# An antibody Fv against an archaeal ACT domain protein

The target was an amino acid-binding ACT domain protein from Archaea: MDECIITQLSIFVNNEPGRLAAVAKTLEDCKVNMKACNLAESTEFGILRAIVDDPDAAAERLTAKGVIVKKTELVGVKISDVPGSLYRPAAALGEAGVNIEYGYAFTGKDVEGLLMRVDDPAKAVDVLKKAGLELIKGSEI

The starting antibody Fv had these heavy and light chains: VH: EVQLQQSGAELVKPGASVKISCKASGYTFTSVEMNWVKQSRGKSLEWIGYIKPKNGGTNYNQRFKGKATLTVDKSSSTAYIQLNSLTSEDSAVYYCARPKGKQNPGLAYWGQGTSVTVSS VL: DIVMTQTTSSLSASLGDRVTISCRASQDVQDILNWYQQKPDGTVKLLLYYADLLDSGVPSRFSGSGSGTDYSLTISNLEPEDIATYYCQQSYDKQRTFGGGTKLEIK

In silico complex, binder last:
């Protein structure tokens, strides 16, 4: 497993009132600590994207409770809080033909950057390293 | 055991209306939406819409607004589709289908289909 | 509406083959894509949901892959009961749409 691949949980909920609260209650009951999350919505469903401790165990516990969850591979790049910090990784991936499907900020204890879902995670890691960019490691999350 | 039993084949004249039933059993009828899907001979599946039995709320494919009306009878656990102003283009097999649960977008349970033939 | 395109309308294969059926969405559907099997008698079954999760009772020789706009269904070790038409379908948008179907035939 590449040390620069970050595992996100993608938790699917319908858009009915109270369904997100029900999923959040299930997360609490399963003792899942969320380090970061992002809520994305389609017209019919919400997607709770979560960075958690021990994503394999969390996914198993959630599935046992009837939650529809999958593990999604992300690539994280460390970025500083200066103008232009987002451009270099985006440009490098674009020139290499790697599509960024979505991204969101991550702020941890000792690391800050952008987590991205890309169409080719292994290629993205290689491209970003060759561009001189520092990647977020799974151990840092 | 989840079952969706549809009413029998219909042979109807142009301009008429038809109402197809889908009787549900083996689950709590109000727990998930009921979808309807059309398939003309030799063609793809085409989503018509769904109805939420709990509150009667509907979501229609824009192409079927005015053509199709979805209703439910909670007391008999039955969903209905009514097709109005029938033409030969409405000749098709009509399926009811439901997801496994509200959190699953896939249609896991299907009725056997109801053939509607609009004769000229 | 989100257009779902299955460019291969018919595919011939031999028993035991590995076949891949493609589906392209006109915009990103965020993995909210399902695969169905329709047998010649009209029976429709859900195979995969959320792009790559197997429905209950579906053999593991079926698998899904893809993300964004490009998705695939793979059938490994093709068996006679796999002769059917396969449809992708997105539930990302309120206006749900199916692909045109890919008919799988024995050579």
């Amino acid at each position: 497993m590449d040390e620069c691949i970050i595992t996100q949980l993608s938790i699917f909920v319908n858009n009915e009132p109270g369904r997100l609260a029900a999923v959040a209650k299930t997360l609490e009951d399963c003792k899942v600590n969320m380090k970061a999350c992002n809520l994305a919505e389609s017209t019919e469903f919400g997607i709770l994207r979560a960075i958690v401790d021990d994503p394999d165990a969390a996914a198993e516990r959630l599935t046992a409770k009837g939650v529809i969850v999958k593990k999604t591979e992300l690539v994280g790049v460390k970025i500083s809080d200066v103008p232009g910090s987002l451009y270099r990784p985006a440009a490098a991936l674009g020139e290499a033909g790697v599509n960024i499907e979505y991204g969101y900020a991550f702020t941890g204890k000792d690391v800050e950057g952008l987590l991205m879902r890309v169409d080719d995670p292994a290629k993205a890691v290689d491209v970003l390293k060759k561009a001189g960019l520092e990647l977020i490691k799974g151990s840092e999350i | 055991e989840v079952q969706l039993q549809q009413s029998g084949a219909e042979l109807v004249k142009p301009g008429a209306s038809v109402k197809i039933s889908c009787k549900a059993s083996g689950y709590t009828f109000t727990s998930v939406e009921m979808n309807w899907v059309k398939q003309s001979r030799g063609k793809s599946l085409e989503w018509i819409g769904y109805i939420k039995p709990k509150n009667g709320g509907t979501n229609y494919n824009q192409r079927f607004k005015g053509k199709a009306t979805l209703t439910v009878d909670k007391s008999s656990s039955t969903a209905y589709i009514q097709l109005n102003s029938l033409t030969s283009e409405d000749s098709a097999v009509y399926y009811c289908a439901r997801p496994k649960g509200k959190q699953n977008p896939g249609l896991a349970y299907w009725g056997q289909g109801t053939s509607v033939t609009v004769s000229s | 509406d989100i257009v779902m395109t299955q460019t291969t309308s018919s595919l011939s294969a031999s028993l035991g083959d590995r076949v891949t059926i493609s589906c392209r969405a006109s915009q990103d559907v965020q993995d909210i894509l399902n695969w169905y099997q329709q047998k010649p008698d009209g029976t429709v079954k859900l195979l995969l949901y959320y792009a790559d999760l197997l429905d209950s009772g579906v053999p593991s020789r079926f698998s899904g892959s893809g993300s964004g706009t490009d998705y695939s269904l793979t059938i490994s070790n093709l068996e006679p009961e796999d002769i059917a038409t396969y449809y992708c379908q997105q539930s990302y948008d309120k206006q749900r749409t199916f692909g045109g179907g890919t008919k799988l035939e024995i050579k």

The site centred on target strand residues Phe12, Phe45 and Ile47 and on nearby Ile68. Around this hydrophobic patch lay Asn14, Glu16 and Arg19, the Ser42–Glu44 loop, and the charged Arg49, Lys70, Glu101 and Arg117. Residues are numbered sequentially along each chain, without an antibody numbering scheme.

All structures and outcomes here came from computation, and no affinity was measured. Each variant was built on and compared with the parent sequence, meaning the best design up to that point.

## CDR-H3 at target Arg19

Heavy-chain p.Gln103Tyr placed far below the parent sequence in predicted binding. Gln103 had rested against target Arg19, whereas the tyrosine variant could not be placed reliably on the target. The rigid ring may have been too bulky for this spot, and the glutamine stayed.

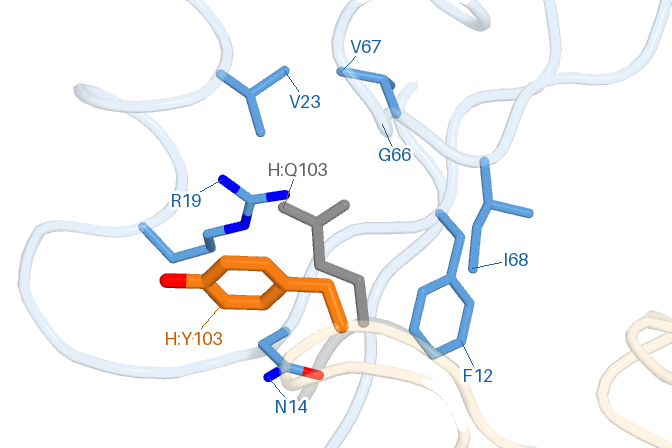
Heavy-chain p.Gln103Tyr near target Asn14, Arg19 and Ile68, with the old side chain gray, the new one orange and target residues blue. Dashes in these pictures mark polar contacts in a single prediction; the text follows the consensus of the predictions, so the two can differ.

## The light chain along the hydrophobic patch and its rim

Introducing light-chain p.Tyr50Glu and p.Lys94Leu sharply decreased predicted affinity. Tyr50, in CDR-L2, had covered target Phe12 and Ile68 and made a backbone-mediated hydrogen bond with Lys70. Lys94, in CDR-L3, had made a similar bond with target Thr43. The variant had no dependable binding geometry and was dropped. A carboxylate against a hydrophobic surface is plausibly costly, but the two swaps could not be separated.

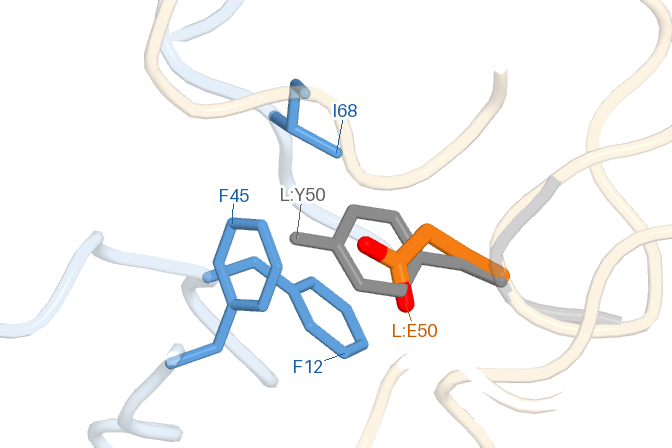
Light-chain p.Tyr50Glu beside target Phe12, Phe45 and Ile68.

For light-chain p.Tyr50His alone, the computed verdict was a severely impaired binder. The tyrosine's contacts with target Phe12, Ile68 and Lys70 again gave way to an uncertain model, and the swap was discarded. Simply keeping an aromatic ring here was apparently insufficient.

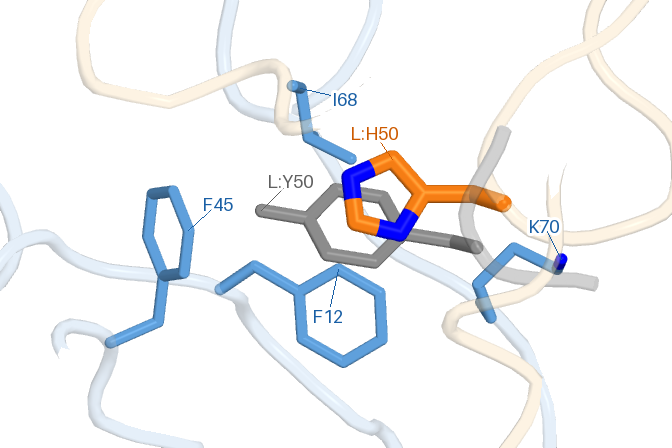
Light-chain p.Tyr50His with target Phe12, Phe45, Ile68 and Lys70.

Light-chain p.Tyr49Phe with p.Tyr50Asn left predicted affinity about where it was. Phe49, in the framework, lay against target Ile68 as the tyrosine had. Asn50 lost its contact with Ile68 but kept those with Phe12 and Lys70, while light-chain Lys94 gained packing against target Glu44. A ring at position 50 was thus dispensable in this pairing, although the contacts did not explain why asparagine fared better than histidine. The parent sequence was retained.

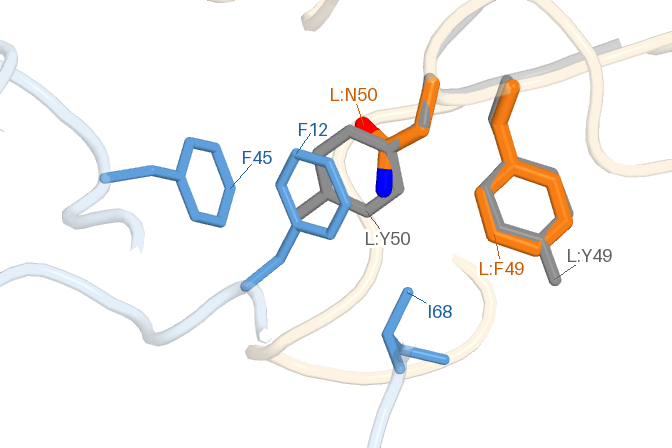
Light-chain p.Tyr49Phe and p.Tyr50Asn beside target Phe12, Phe45 and Ile68.

With light-chain p.Asp28Asn and p.Asp93Leu, the Fv was modelled to bind much as before. Position 28, in CDR-L1, only grazed target Glu101 before and after, and position 93, in CDR-L3, did the same at target Thr43 and Glu44. Both charges were probably too peripheral to matter much, and neither swap was kept.

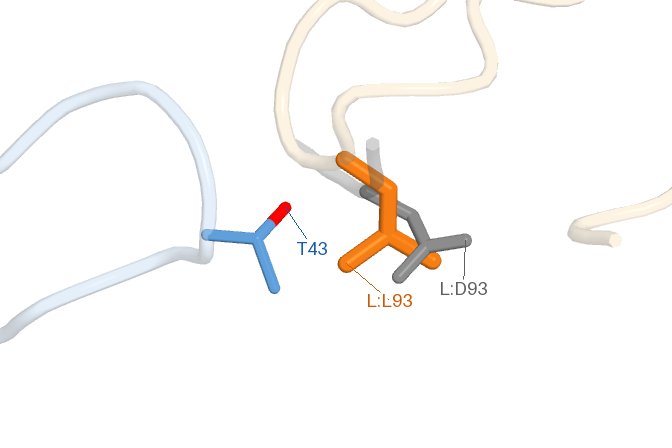
Light-chain p.Asp93Leu next to target Thr43.

## Two tyrosines at the target Ser42–Glu44 loop

When heavy-chain p.Tyr50Leu and light-chain p.Tyr92Thr were combined, binding was expected to be poorer. Heavy-chain Tyr50, in CDR-H2, had both packed against and hydrogen-bonded to target Glu44. Leucine, shorter and lacking a hydroxyl, made no lasting contact. In CDR-L3, Thr92 preserved the backbone hydrogen bond with target Ser42 but lost the ring's packing there.

The bond from light-chain Gln30 to target Arg49 also disappeared. New packing by light-chain Tyr50 on target Ile47, and by light-chain Lys94 on target Glu44, evidently did not compensate. Either swap could have been responsible, and both were dropped.

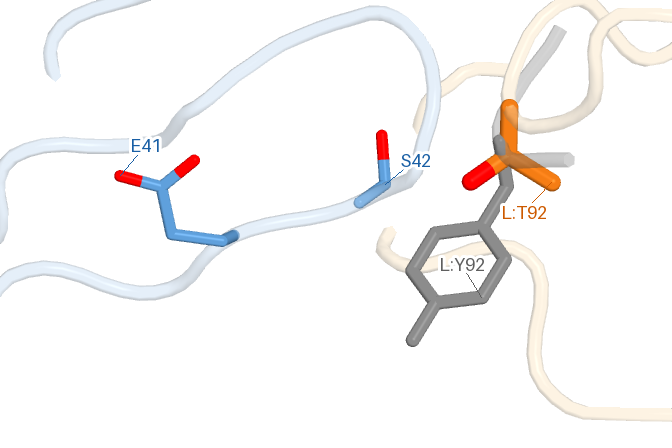
Light-chain p.Tyr92Thr with target Glu41 and Ser42.

## CDR-H3 along target Val13 and Asn14

Heavy-chain p.Gln103Ser ranked above the parent sequence in predicted binding. Where glutamine had leaned on target Arg19, serine settled against Val13 and hydrogen-bonded to Asn14, including its backbone. Elsewhere, light-chain Lys94 gained contact with target Glu44, and light-chain Gln30 lost its bond to target Arg49. A short polar side chain seemed to let the loop engage the target strand directly. This variant became the parent sequence.

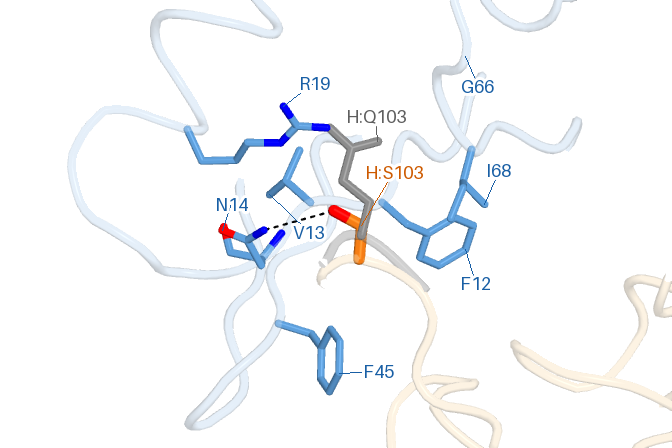
Heavy-chain p.Gln103Ser with target Val13, Asn14 and Arg19.

Introducing heavy-chain p.Ser103Leu with light-chain p.Ile32Ser greatly decreased predicted affinity. Leu103 touched target Val13 and Asn14 but lost the serine's hydrogen bonds. Ile32, in CDR-L1, had lain against target Phe45, and its small polar replacement held no persistent contact. Heavy-chain Tyr50 also lost packing on target Glu44, which light-chain Arg96 gained, and light-chain Tyr92 lost a backbone bond with target Thr43. Each swap arguably put the wrong chemistry against its partner, but their shares were unknown and neither was kept.

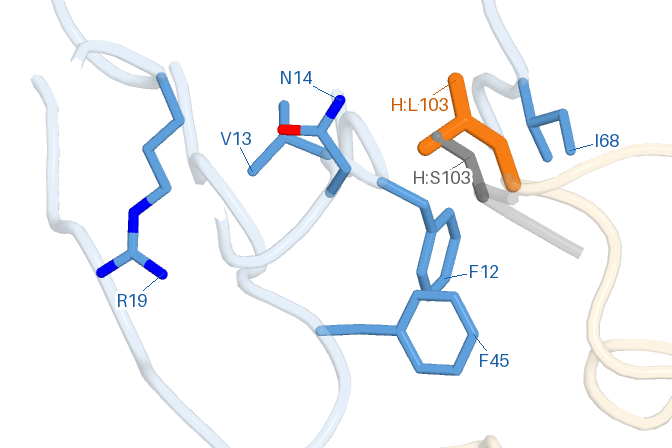
Heavy-chain p.Ser103Leu near target Phe12, Val13 and Asn14.

For heavy-chain p.Ser103Val with light-chain p.Tyr92Leu, the prediction was an impaired binder. Val103 gave up target Val13 and Asn14 for packing on Ile68. Leu92 kept its contacts with target Ser42 but lost the backbone bond with Thr43. The salt bridge between heavy-chain Lys102 and target Glu16 also broke.

Packing increased elsewhere, with heavy-chain Pro105 and light-chain Ile32 reaching target Phe12, and light-chain Tyr50 reaching target Lys70. These gains apparently could not replace the lost polar interactions, and the parent sequence stood.

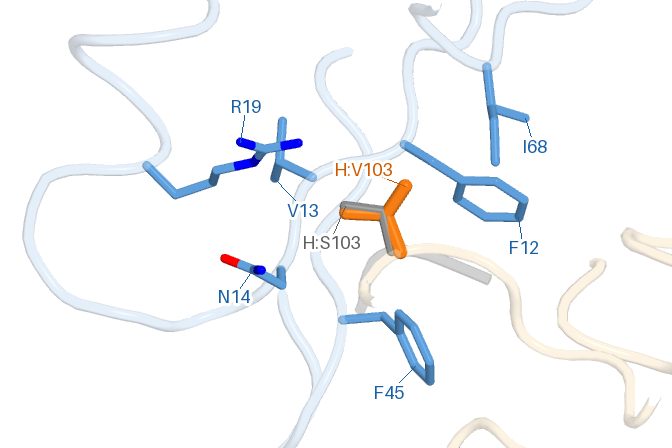
Heavy-chain p.Ser103Val among target Val13, Asn14 and Ile68.

Heavy-chain p.Ser103Asp with p.Pro105Ser improved predicted affinity. Asp103 kept the contact with target Val13 and the hydrogen bond to the Asn14 backbone, and traded the other Asn14 bond for a salt bridge with Arg19. Ser105 lay against target Phe45, as the proline had. Hydrogen bonds also formed from heavy-chain Lys102 to target Asn14, from light-chain Gln30 to target Arg49, and between the backbones of light-chain Tyr92 and target Thr43.

Aspartate plausibly suited the site by being short enough for the strand while complementing the arginine's charge. Removing the proline may also have let the loop relax, so neither swap could take sole credit. Both entered the parent sequence.

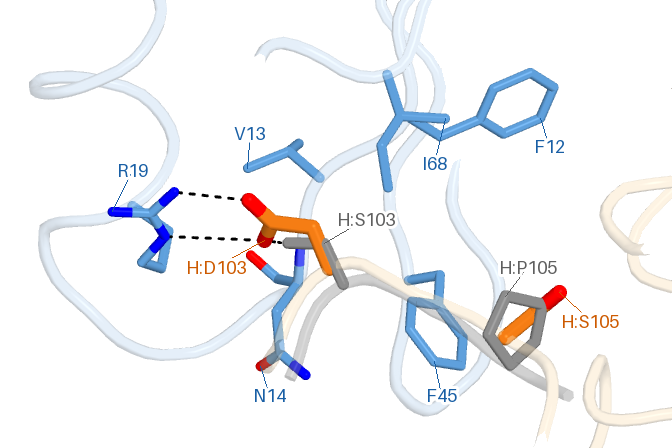
Heavy-chain p.Ser103Asp and p.Pro105Ser with target Val13, Asn14, Arg19 and Phe45.

## Charged positions around the interface

Heavy-chain p.Glu33Thr with p.Lys102Pro made the Fv bind far worse in the model. Position 33, in CDR-H1, had no stable target contact in either form. Pro102, in CDR-H3, kept the backbone hydrogen bond with target Asn14 but lost the lysine's packing and salt bridge with Glu16. Heavy-chain Tyr50 and light-chain Ser67 lost packing on target Glu44 and Glu101, respectively, while light-chain Asp28 no longer sat close to Glu101. The missing charge pair was a likely cause, though altered loop shape or an indirect effect of position 33 remained possible. Both swaps were rejected.

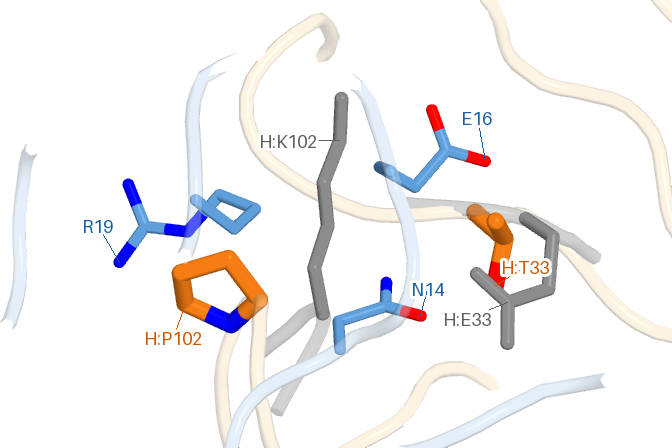
Heavy-chain p.Glu33Thr and p.Lys102Pro, with target Asn14, Glu16 and Arg19.

When light-chain p.Ser91Ala and p.Arg96Lys were made in CDR-L3, binding was expected to be comparable. Ser91 had only brushed target Ser42 and Phe45, and alanine brushed Glu44 and Phe45. Lys96 preserved the arginine's salt bridge with target Glu44, suggesting that either cation could serve. The parent sequence was unchanged.

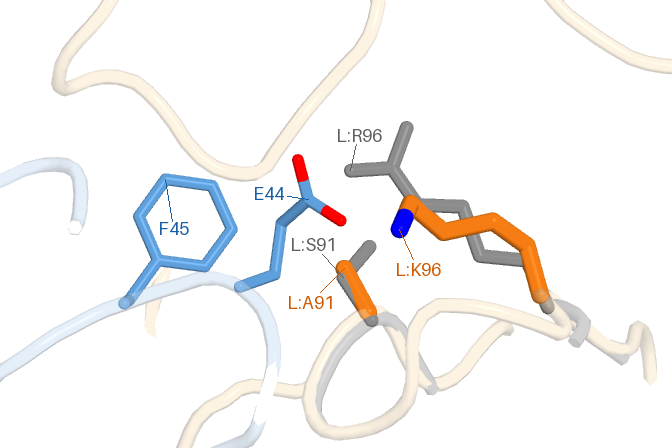
Light-chain p.Ser91Ala and p.Arg96Lys beside target Glu44 and Phe45.

Light-chain p.Asp28Phe with p.Tyr49Phe placed far below the parent sequence in predicted binding. Asp28 had sat near the like charge of target Glu101. Phenylalanine removed that repulsion but found no steady contact, and light-chain Ser67 lost its packing on the same glutamate. Phe49 still lay against target Ile68. Its earlier tolerance cast suspicion on Phe28, but neither swap was tested alone, and the contacts did not account for so large a drop. Neither was carried forward.

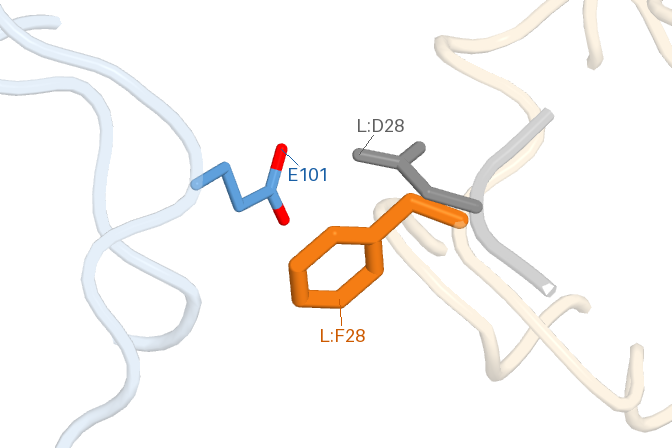
Light-chain p.Asp28Phe near target Glu101.

Introducing heavy-chain p.Lys100Glu left predicted affinity essentially unchanged. Neither residue at this CDR-H3 position made sustained contact with the target, which probably explained why reversing the charge mattered so little. The lysine was retained.

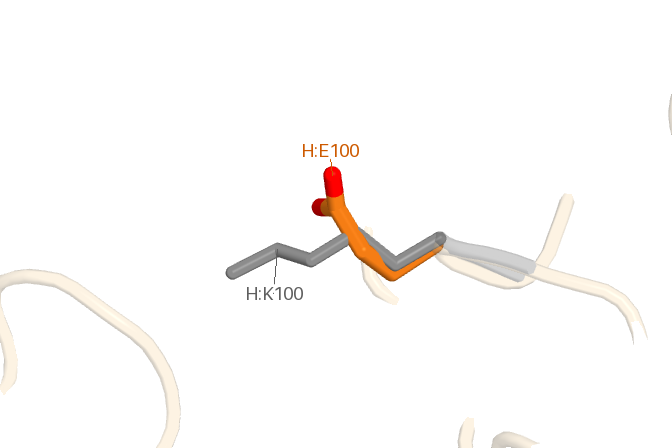
Heavy-chain p.Lys100Glu, with no target residue close enough to be drawn.

## The resulting interface

The best design differed from the start only by heavy-chain p.Gln103Asp and p.Pro105Ser. Its interface was modelled with confidence, and its predicted binding was far better than that of the starting Fv.

Its sequences were: VH: EVQLQQSGAELVKPGASVKISCKASGYTFTSVEMNWVKQSRGKSLEWIGYIKPKNGGTNYNQRFKGKATLTVDKSSSTAYIQLNSLTSEDSAVYYCARPKGKDNSGLAYWGQGTSVTVSS VL: DIVMTQTTSSLSASLGDRVTISCRASQDVQDILNWYQQKPDGTVKLLLYYADLLDSGVPSRFSGSGSGTDYSLTISNLEPEDIATYYCQQSYDKQRTFGGGTKLEIK

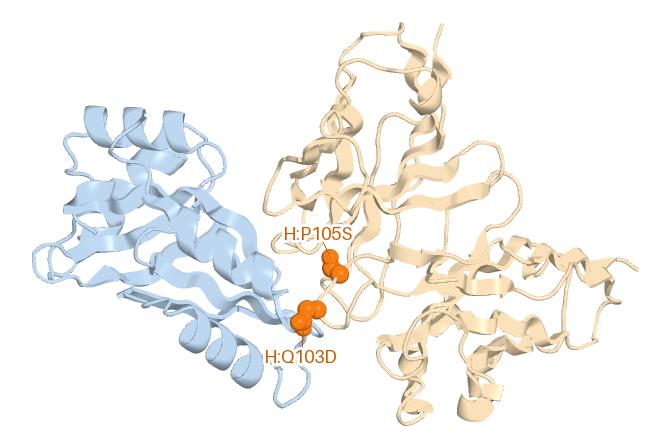
The whole final complex, with the target pale blue, the binder pale orange and side chains that differ from the start as orange spheres.

The predictions favoured a short polar residue at heavy-chain 103 that could hydrogen-bond to the backbone of target Asn14. Serine helped on its own, and aspartate, which also paired with target Arg19, did best alongside heavy-chain Ser105. Every variant with tyrosine, leucine or valine at 103 fared worse.

They also favoured keeping heavy-chain Lys102 opposite target Glu16, and meeting target Glu44 with heavy-chain Tyr50 and either arginine or lysine at light-chain 96. Light-chain Tyr92 was best left against target Ser42 and Thr43. The hydrophobic patch was well served by light-chain Ile32 on target Phe45, an aromatic at light-chain 49 on target Ile68, and light-chain Tyr50 on target Phe12 and Ile68. Most of these preferences rested on paired swaps. Light-chain Asp31 and Asp52 paired with target Lys70, and Asp31 also with target Arg117, but neither was varied.

The predictions argued against histidine at light-chain 50 and, less conclusively, against glutamate there, phenylalanine at light-chain 28 and proline at heavy-chain 102. More broadly, they disfavoured trading the hydrogen bonds and salt bridges around the hydrophobic patch for additional nonpolar contact.